# Side-chain mutations in a minibinder against a Gordonia pterin dehydratase

The target was a putative pterin-4-alpha-carbinolamine dehydratase from Gordonia.

Target sequence: MTDYRPEPLTDSDADAQTSGAWTVDGGMLVATYKPGNMVRGLEMVTAVAAAAEEANHHPDVDLRYPTVTYRLMTHSEGQLTSYDVALAQRIDAIAAEMEIPAG

Starting minibinder: SDVEISEEVEYDPDENELSLVLRFRRRDFDSRFRITIDRDEEDPERQARYLELAVRSLRKIAELIERRDEEEEEQ

Predicted complex (target, then binder):
Amino acid sequence: MTDYRPEPLTDSDADAQTSGAWTVDGGMLVATYKPGNMVRGLEMVTAVAAAAEEANHHPDVDLRYPTVTYRLMTHSEGQLTSYDVALAQRIDAIAAEMEIPAG
Amino acid sequence: SDVEISEEVEYDPDENELSLVLRFRRRDFDSRFRITIDRDEEDPERQARYLELAVRSLRKIAELIERRDEEEEEQ
């Protein structure tokens, strides 16, 4: 782990740096995806968990058929940071690879 | 170890929902993976299948987190 602090982001900055799948709500980046069934939902969540572990930054995840919702904030900073945007972009890439639409 | 992992089962009687929750905390974050199963009685076999899959998925996630933490301790 490095000793540096991630770049803080305003709500507007975070919104501008993420895809249309993400909105800022309550100080968090939020996206909802529609995996189509529980099996694919669990596969997506598992892939997201692996990516989050690699990045050492984790979302809150709420899988409730037929959707999965990801919420991101940097708890140690009490605000959105560049770490949140980076993970949001990784989740977008996972969804695209799995052909899971946002919604 | 730097990580705390807990597993909980939650039941919401108002919504008739069962949730499996994996929570893990490290110095820099506190995260929850929640999988919710609607216990409406239209298809009990599907509910049981989803519960089994959810448990296996959460176990995989917990093992991934624990494996990384163990590797850090060995260094």

All structures and binding outcomes here are computed predictions, with no experimental measurement behind them.

## R34E

R34E, in the binder's third strand, left predicted binding unchanged from the starting design, the first parent. Arg34 had packed against target Asp62, and glutamate put a like charge beside that residue. The backbone hydrogen bonds to target Val61 and Leu63 survived, suggesting that strand pairing mattered more here than charge. The parent was kept.

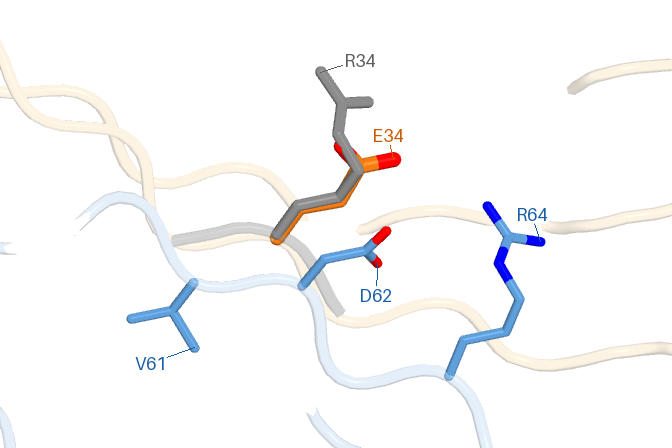
R34E with target Val61, Asp62 and Arg64, showing the old side chain in gray, the new one in orange and target residues in blue. Here and below, any dashes link polar atoms that lie close in one sampled model; a bond that most other predictions lack is treated as absent in the text.

## R34Q and S57H

Together, R34Q and S57H were predicted to be harmless. Gln34 kept the strand pairing but lost the packing against target Asp62. In the binder's helix, Ser57 had rested on target Leu42, whereas the larger histidine also reached Glu43 and hydrogen-bonded to Thr46 and the Leu42 backbone. The extra contacts brought no net gain, and neither mutation was retained.

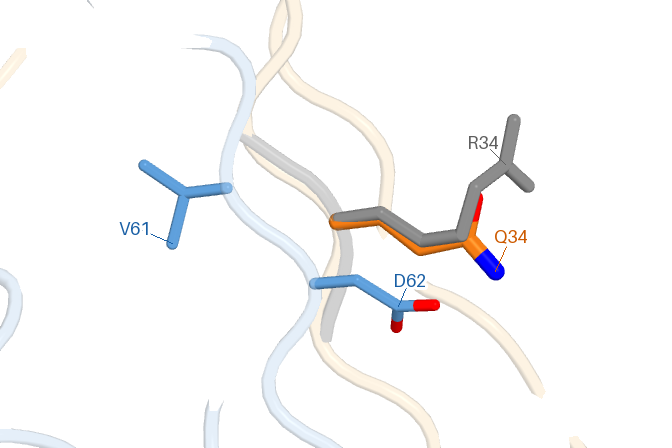
R34Q with target Val61 and Asp62.

## D30N and I61A

Predicted affinity decreased with D30N and I61A. Binder position 30, in the third strand, only grazed the target with either side chain. In the helix, Ile61 had packed against target Thr46 and Ala49, while alanine scarcely reached Ala49. Lost nonpolar packing is the likelier cause, although the mutations were not separated. The parent stood.

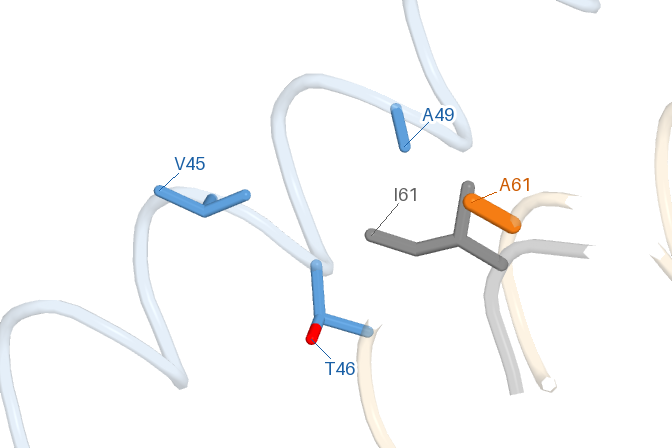
I61A with target Val45, Thr46 and Ala49.

## F29D and R32T

The third-strand mutations F29D and R32T improved predicted binding. Phe29 had simply lain against target His58. Aspartate packed against both His57 and His58 and hydrogen-bonded to the side chain and backbone of His58. Thr32 preserved arginine's backbone bonds to target Asp60 and Val61, while binder Ile61 lost contact with Thr46.

A small hydrogen-bond acceptor plausibly suits this histidine-bearing loop better than a phenyl ring, though a contribution from Thr32 cannot be excluded. This candidate became the parent.

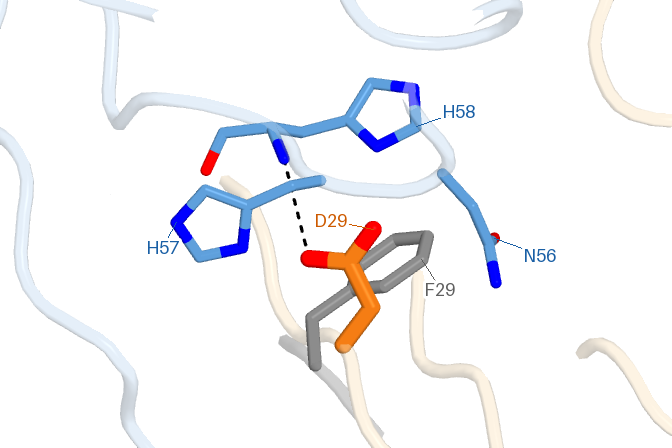
F29D with target Asn56, His57 and His58.

## S57T

S57T made no difference to predicted affinity. In this parent, the helical Ser57 only brushed target Leu42 and Thr46. Threonine, with its added methyl group, packed against Leu42, but the contact was apparently too modest to matter. Serine stayed.

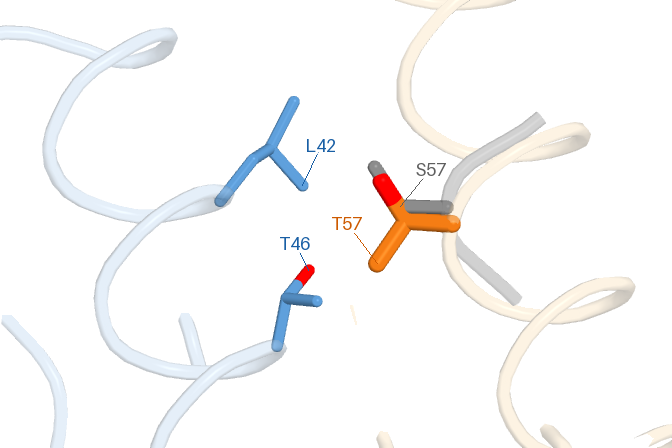
S57T with target Leu42 and Thr46.

## S31A

S31A was computed to be neutral. The serine, in the binder's third strand, had hydrogen-bonded to the backbone of target Pro59. Alanine lacks the hydroxyl and packed against target His58 instead, so the bond seemed dispensable or replaceable. The parent was unchanged.

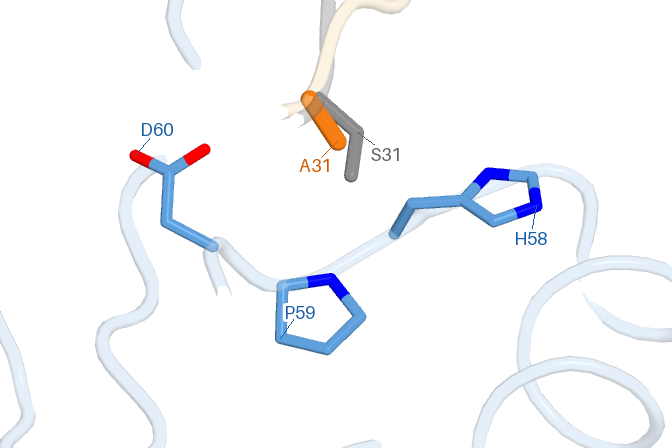
S31A with target His58, Pro59 and Asp60.

## R34Y and Y50F

Predicted binding was sharply reduced by R34Y with Y50F. Tyr34 retained the backbone bonds to target Val61 and Leu63 and the packing on Asp62. In the binder's helix, Phe50 kept tyrosine's contact with target Met38 and added Leu42. These contacts do not explain the decline, which could have come from the ring at 34, the missing hydroxyl at 50, or both. The candidate was dropped.

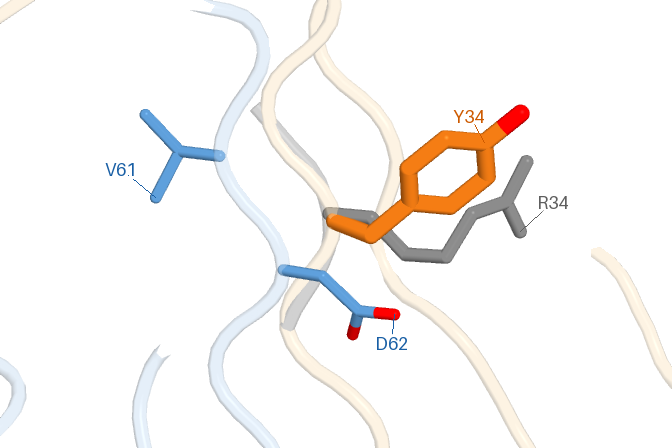
R34Y with target Val61 and Asp62.

## S31G

With S31G, predicted binding remained at the parent's level. Glycine gave up the hydrogen bond to target Pro59 and made only glancing contact with that loop, and binder Arg26 lost its bond to target Asn56. As with alanine, the serine hydroxyl appeared inessential. The mutation was not carried forward.

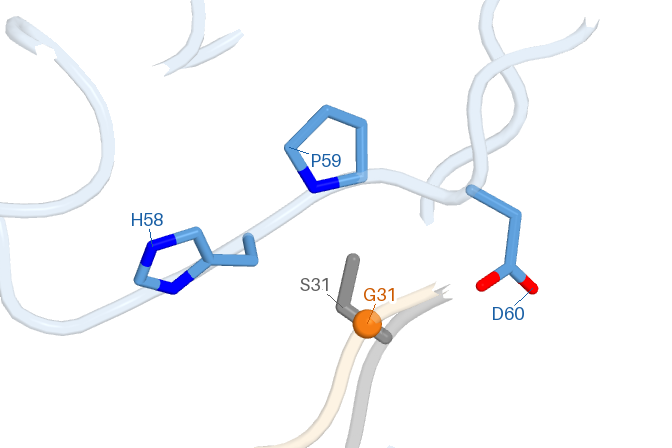
S31G with target His58, Pro59 and Asp60.

## K60S

K60S, in the binder's helix, was predicted to be harmless. Lysine had leaned on target Thr46, and the shorter serine made no lasting contact. This suggests a peripheral role for the lysine, which nevertheless remained in the parent.

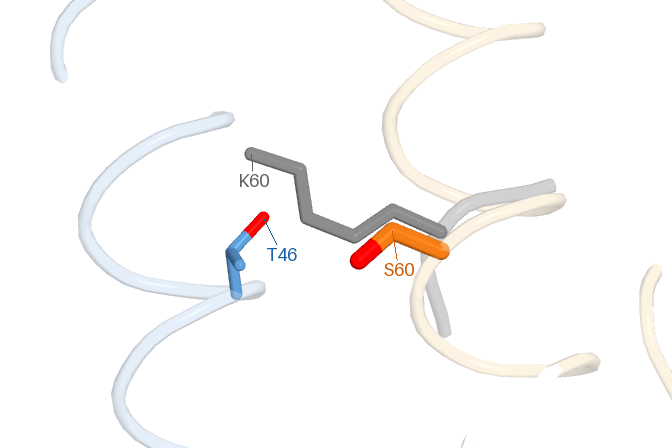
K60S with target Thr46.

## F24I

F24I, in the binder's second strand, left predicted affinity about the same. Isoleucine lost the ring's contact with target His58. Binder Arg26, Asp29 and Ser31 also lost contacts with target Asn56, His57 and Pro59, respectively, while binder Ile65 gained packing on Glu53. The interface seemed able to absorb some loosening around this loop. Phe24 was kept.

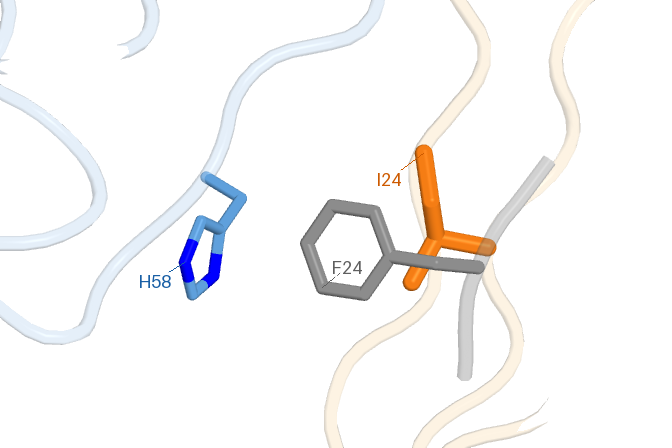
F24I with target His58.

## I35V

Predicted binding was unchanged by I35V. Although shorter by one carbon, valine still packed from the third strand against target Leu42 and Leu63, even as binder Arg34 lost its packing on Asp62. Either branched aliphatic side chain appeared to suit this nonpolar patch, and the parent stayed in place.

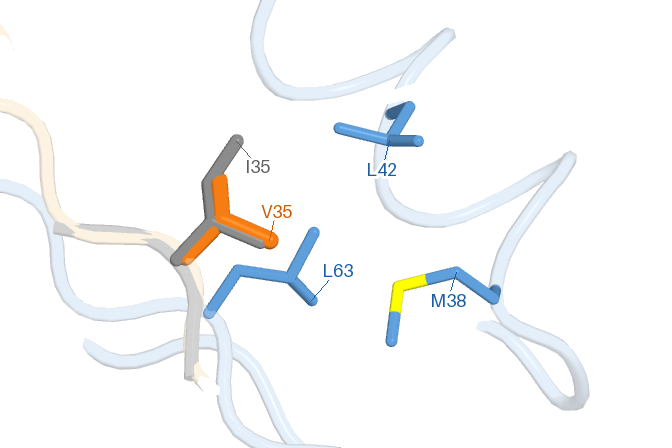
I35V with target Met38, Leu42 and Leu63.

## R68K

R68K, late in the binder's helix, was computed to be neutral. Both side chains packed against target Glu53 and hydrogen-bonded to its backbone. Lysine lost arginine's salt bridge to Glu53 but gained a hydrogen bond to target Asn56, perhaps an even exchange. Arginine was retained.

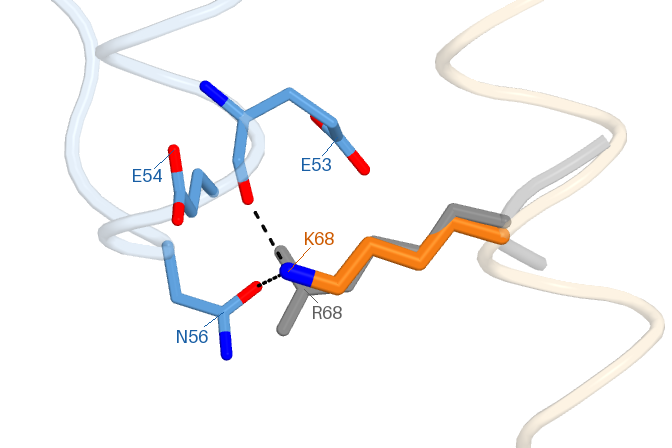
R68K with target Glu53, Glu54 and Asn56.

## D30Q

Predicted affinity increased with D30Q. Binder Asp30 packed against target His75 in this parent, and glutamine did likewise, so the contacts do not account for the gain. A longer, uncharged side chain may fit better here, or may relieve repulsion from nearby acidic groups such as target Asp60. This candidate became the new parent.

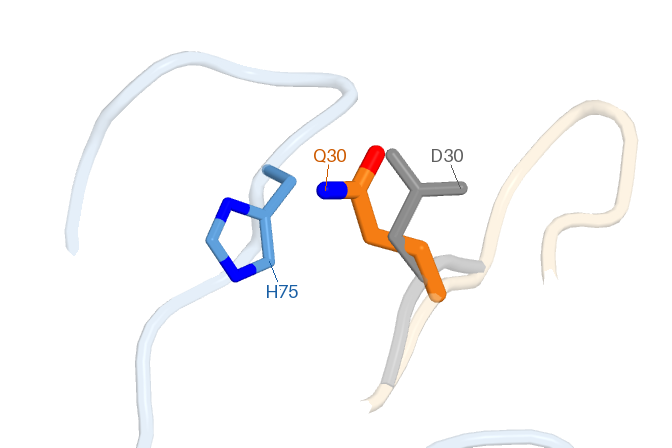
D30Q with target His75.

## E17D and I61V

The pair E17D and I61V was predicted to be harmless. Asp17, in the binder's second strand, kept the salt bridge to target Arg64, and binder Val61 still packed against target Ala49. Both side chains were shortened without losing their partners, unlike the earlier alanine at 61. Neither mutation was adopted.

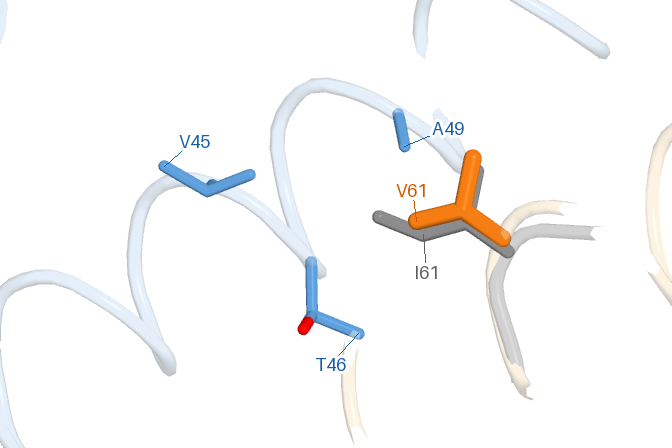
I61V with target Val45, Thr46 and Ala49.

## E4D and E17T

E4D with E17T left predicted binding unchanged. Position 4, in the binder's first strand, had no persistent target contact before or after. Thr17 could not form the salt bridge to target Arg64, but binder Glu15 and Asp38 both took up that role, which may have offset the loss. The parent was kept.

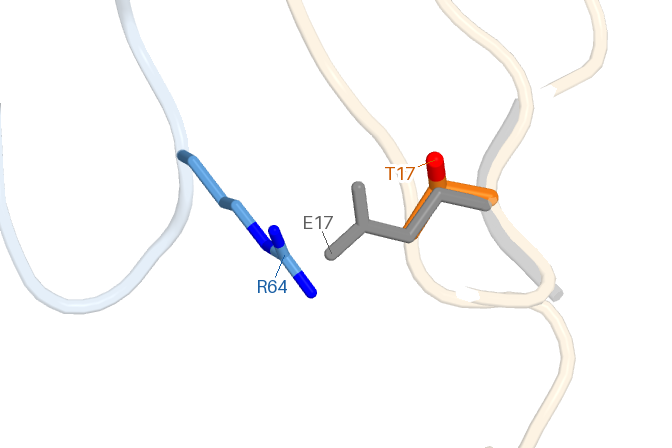
E17T with target Arg64.

## E41L and S57T

Predicted affinity held steady with E41L and S57T. Binder position 41 lay in a loop and engaged the target as neither glutamate nor leucine. Thr57 again packed against target Leu42, and binder Lys60 gained contact with Thr46. As before, extra packing here seemed to add little, and the parent stood.

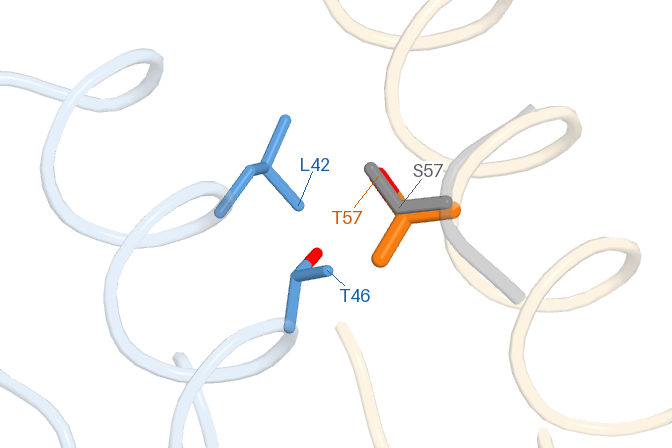
S57T with target Leu42 and Thr46.

## S31K and F33L

S31K with F33L, both in the third strand, was computed to be unfavorable. Lys31 replaced serine's hydrogen bond to target Pro59 with bonds to the backbones of His58 and Met73, and reached His75. Binder Asp28 and Gln30 gained contacts with target Ser76 and His75, but Asp29 lost its packing on His57 and His58 and a hydrogen bond to His58.

Leu33 kept target Val45 and Val61 but lost the phenyl ring's contacts with Ala49 and His58. Either the shift at Asp29 or the thinner packing could have been responsible. The candidate was discarded.

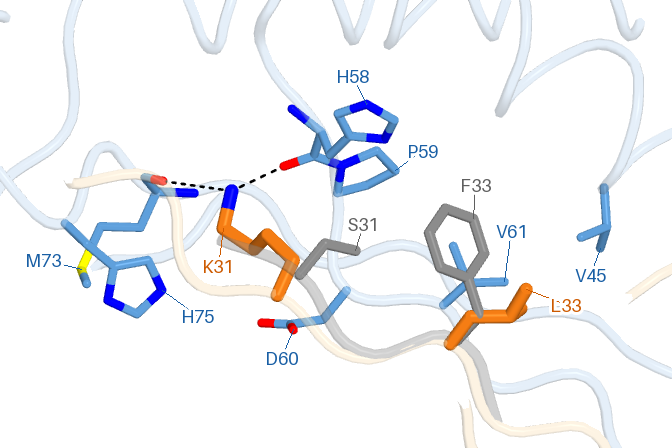
S31K and F33L with target Val45, His58, Pro59, Asp60, Val61, Met73 and His75.

## R34W and Y50L

R34W with Y50L was predicted to be very harmful. Trp34 maintained the strand pairing and the contact with target Asp62, and Leu50 still met target Met38. Farther away, binder Asp29 lost His57 and its bond to the His58 backbone, and binder Phe33 lost its packing on that same target histidine. Like the earlier steep decline, this one combined an aromatic residue at 34 with removal of Tyr50, so neither change can be blamed alone. The parent was retained.

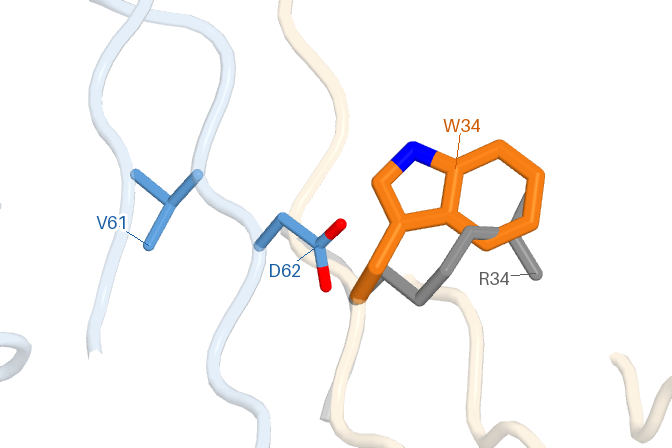
R34W with target Val61 and Asp62.

## S31K and T36S

Predicted binding was reduced by S31K with T36S. Ser36, in the third strand, preserved threonine's backbone bond to target Leu63 and its packing on Arg64. Lys31 again bonded to the backbones of target His58 and Met73, and binder Asp29 again lost its packing on His57 and His58. Binder Gln30 exchanged packing on target His75 for a backbone hydrogen bond.

The recurring pattern suggests that lysine gained its contacts at its neighbors' expense, although it was never tested alone. The parent was kept.

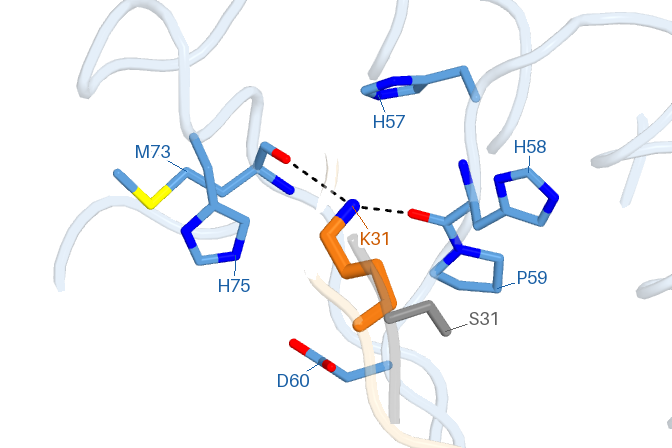
S31K with target His57, His58, Pro59, Asp60, Met73 and His75.

## The final design

The best design carried F29D, D30Q and R32T. Its predicted binding was greatly improved over the start, and its interface was modelled with confidence.

Final sequence: SDVEISEEVEYDPDENELSLVLRFRRRDDQSTFRITIDRDEEDPERQARYLELAVRSLRKIAELIERRDEEEEEQ

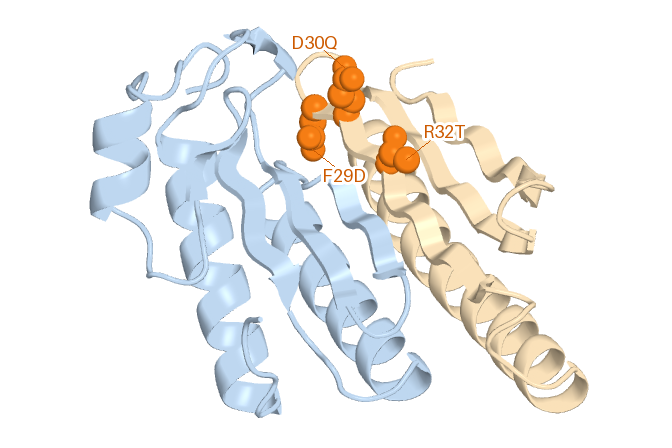
The final complex, with the target in pale blue, the binder in pale orange and the side chains changed by F29D, D30Q and R32T as orange spheres.

## What the predictions favor

The predictions favor a binder strand that pairs with the target's Asp60 to Arg64 strand through the backbones of binder positions 32, 34 and 36. Nonpolar side chains accompany this pairing: Phe33 against target Val45, Ala49 and Val61, isoleucine or valine at 35 against Leu42 and Leu63, and isoleucine or valine at 61 against Ala49. Binder Tyr50 and Leu64 extend the packing to target Met38 and Ala50.

The gains came beside the target's histidines. They favor aspartate at binder position 29, tested together with Thr32, to engage His57 and His58, and glutamine at 30 against His75. Position 31 is best kept small, as serine, alanine or glycine. At the margins, arginine or lysine at 68 suits target Glu53, and several acidic binder positions can serve target Arg64.

The combinations most clearly to avoid put an aromatic residue at 34 while replacing Tyr50, whereas arginine, glutamate and glutamine were all tolerated at 34. Lys31, Leu33 and Ala61 also call for caution, since each appeared only in paired mutations that reduced predicted binding.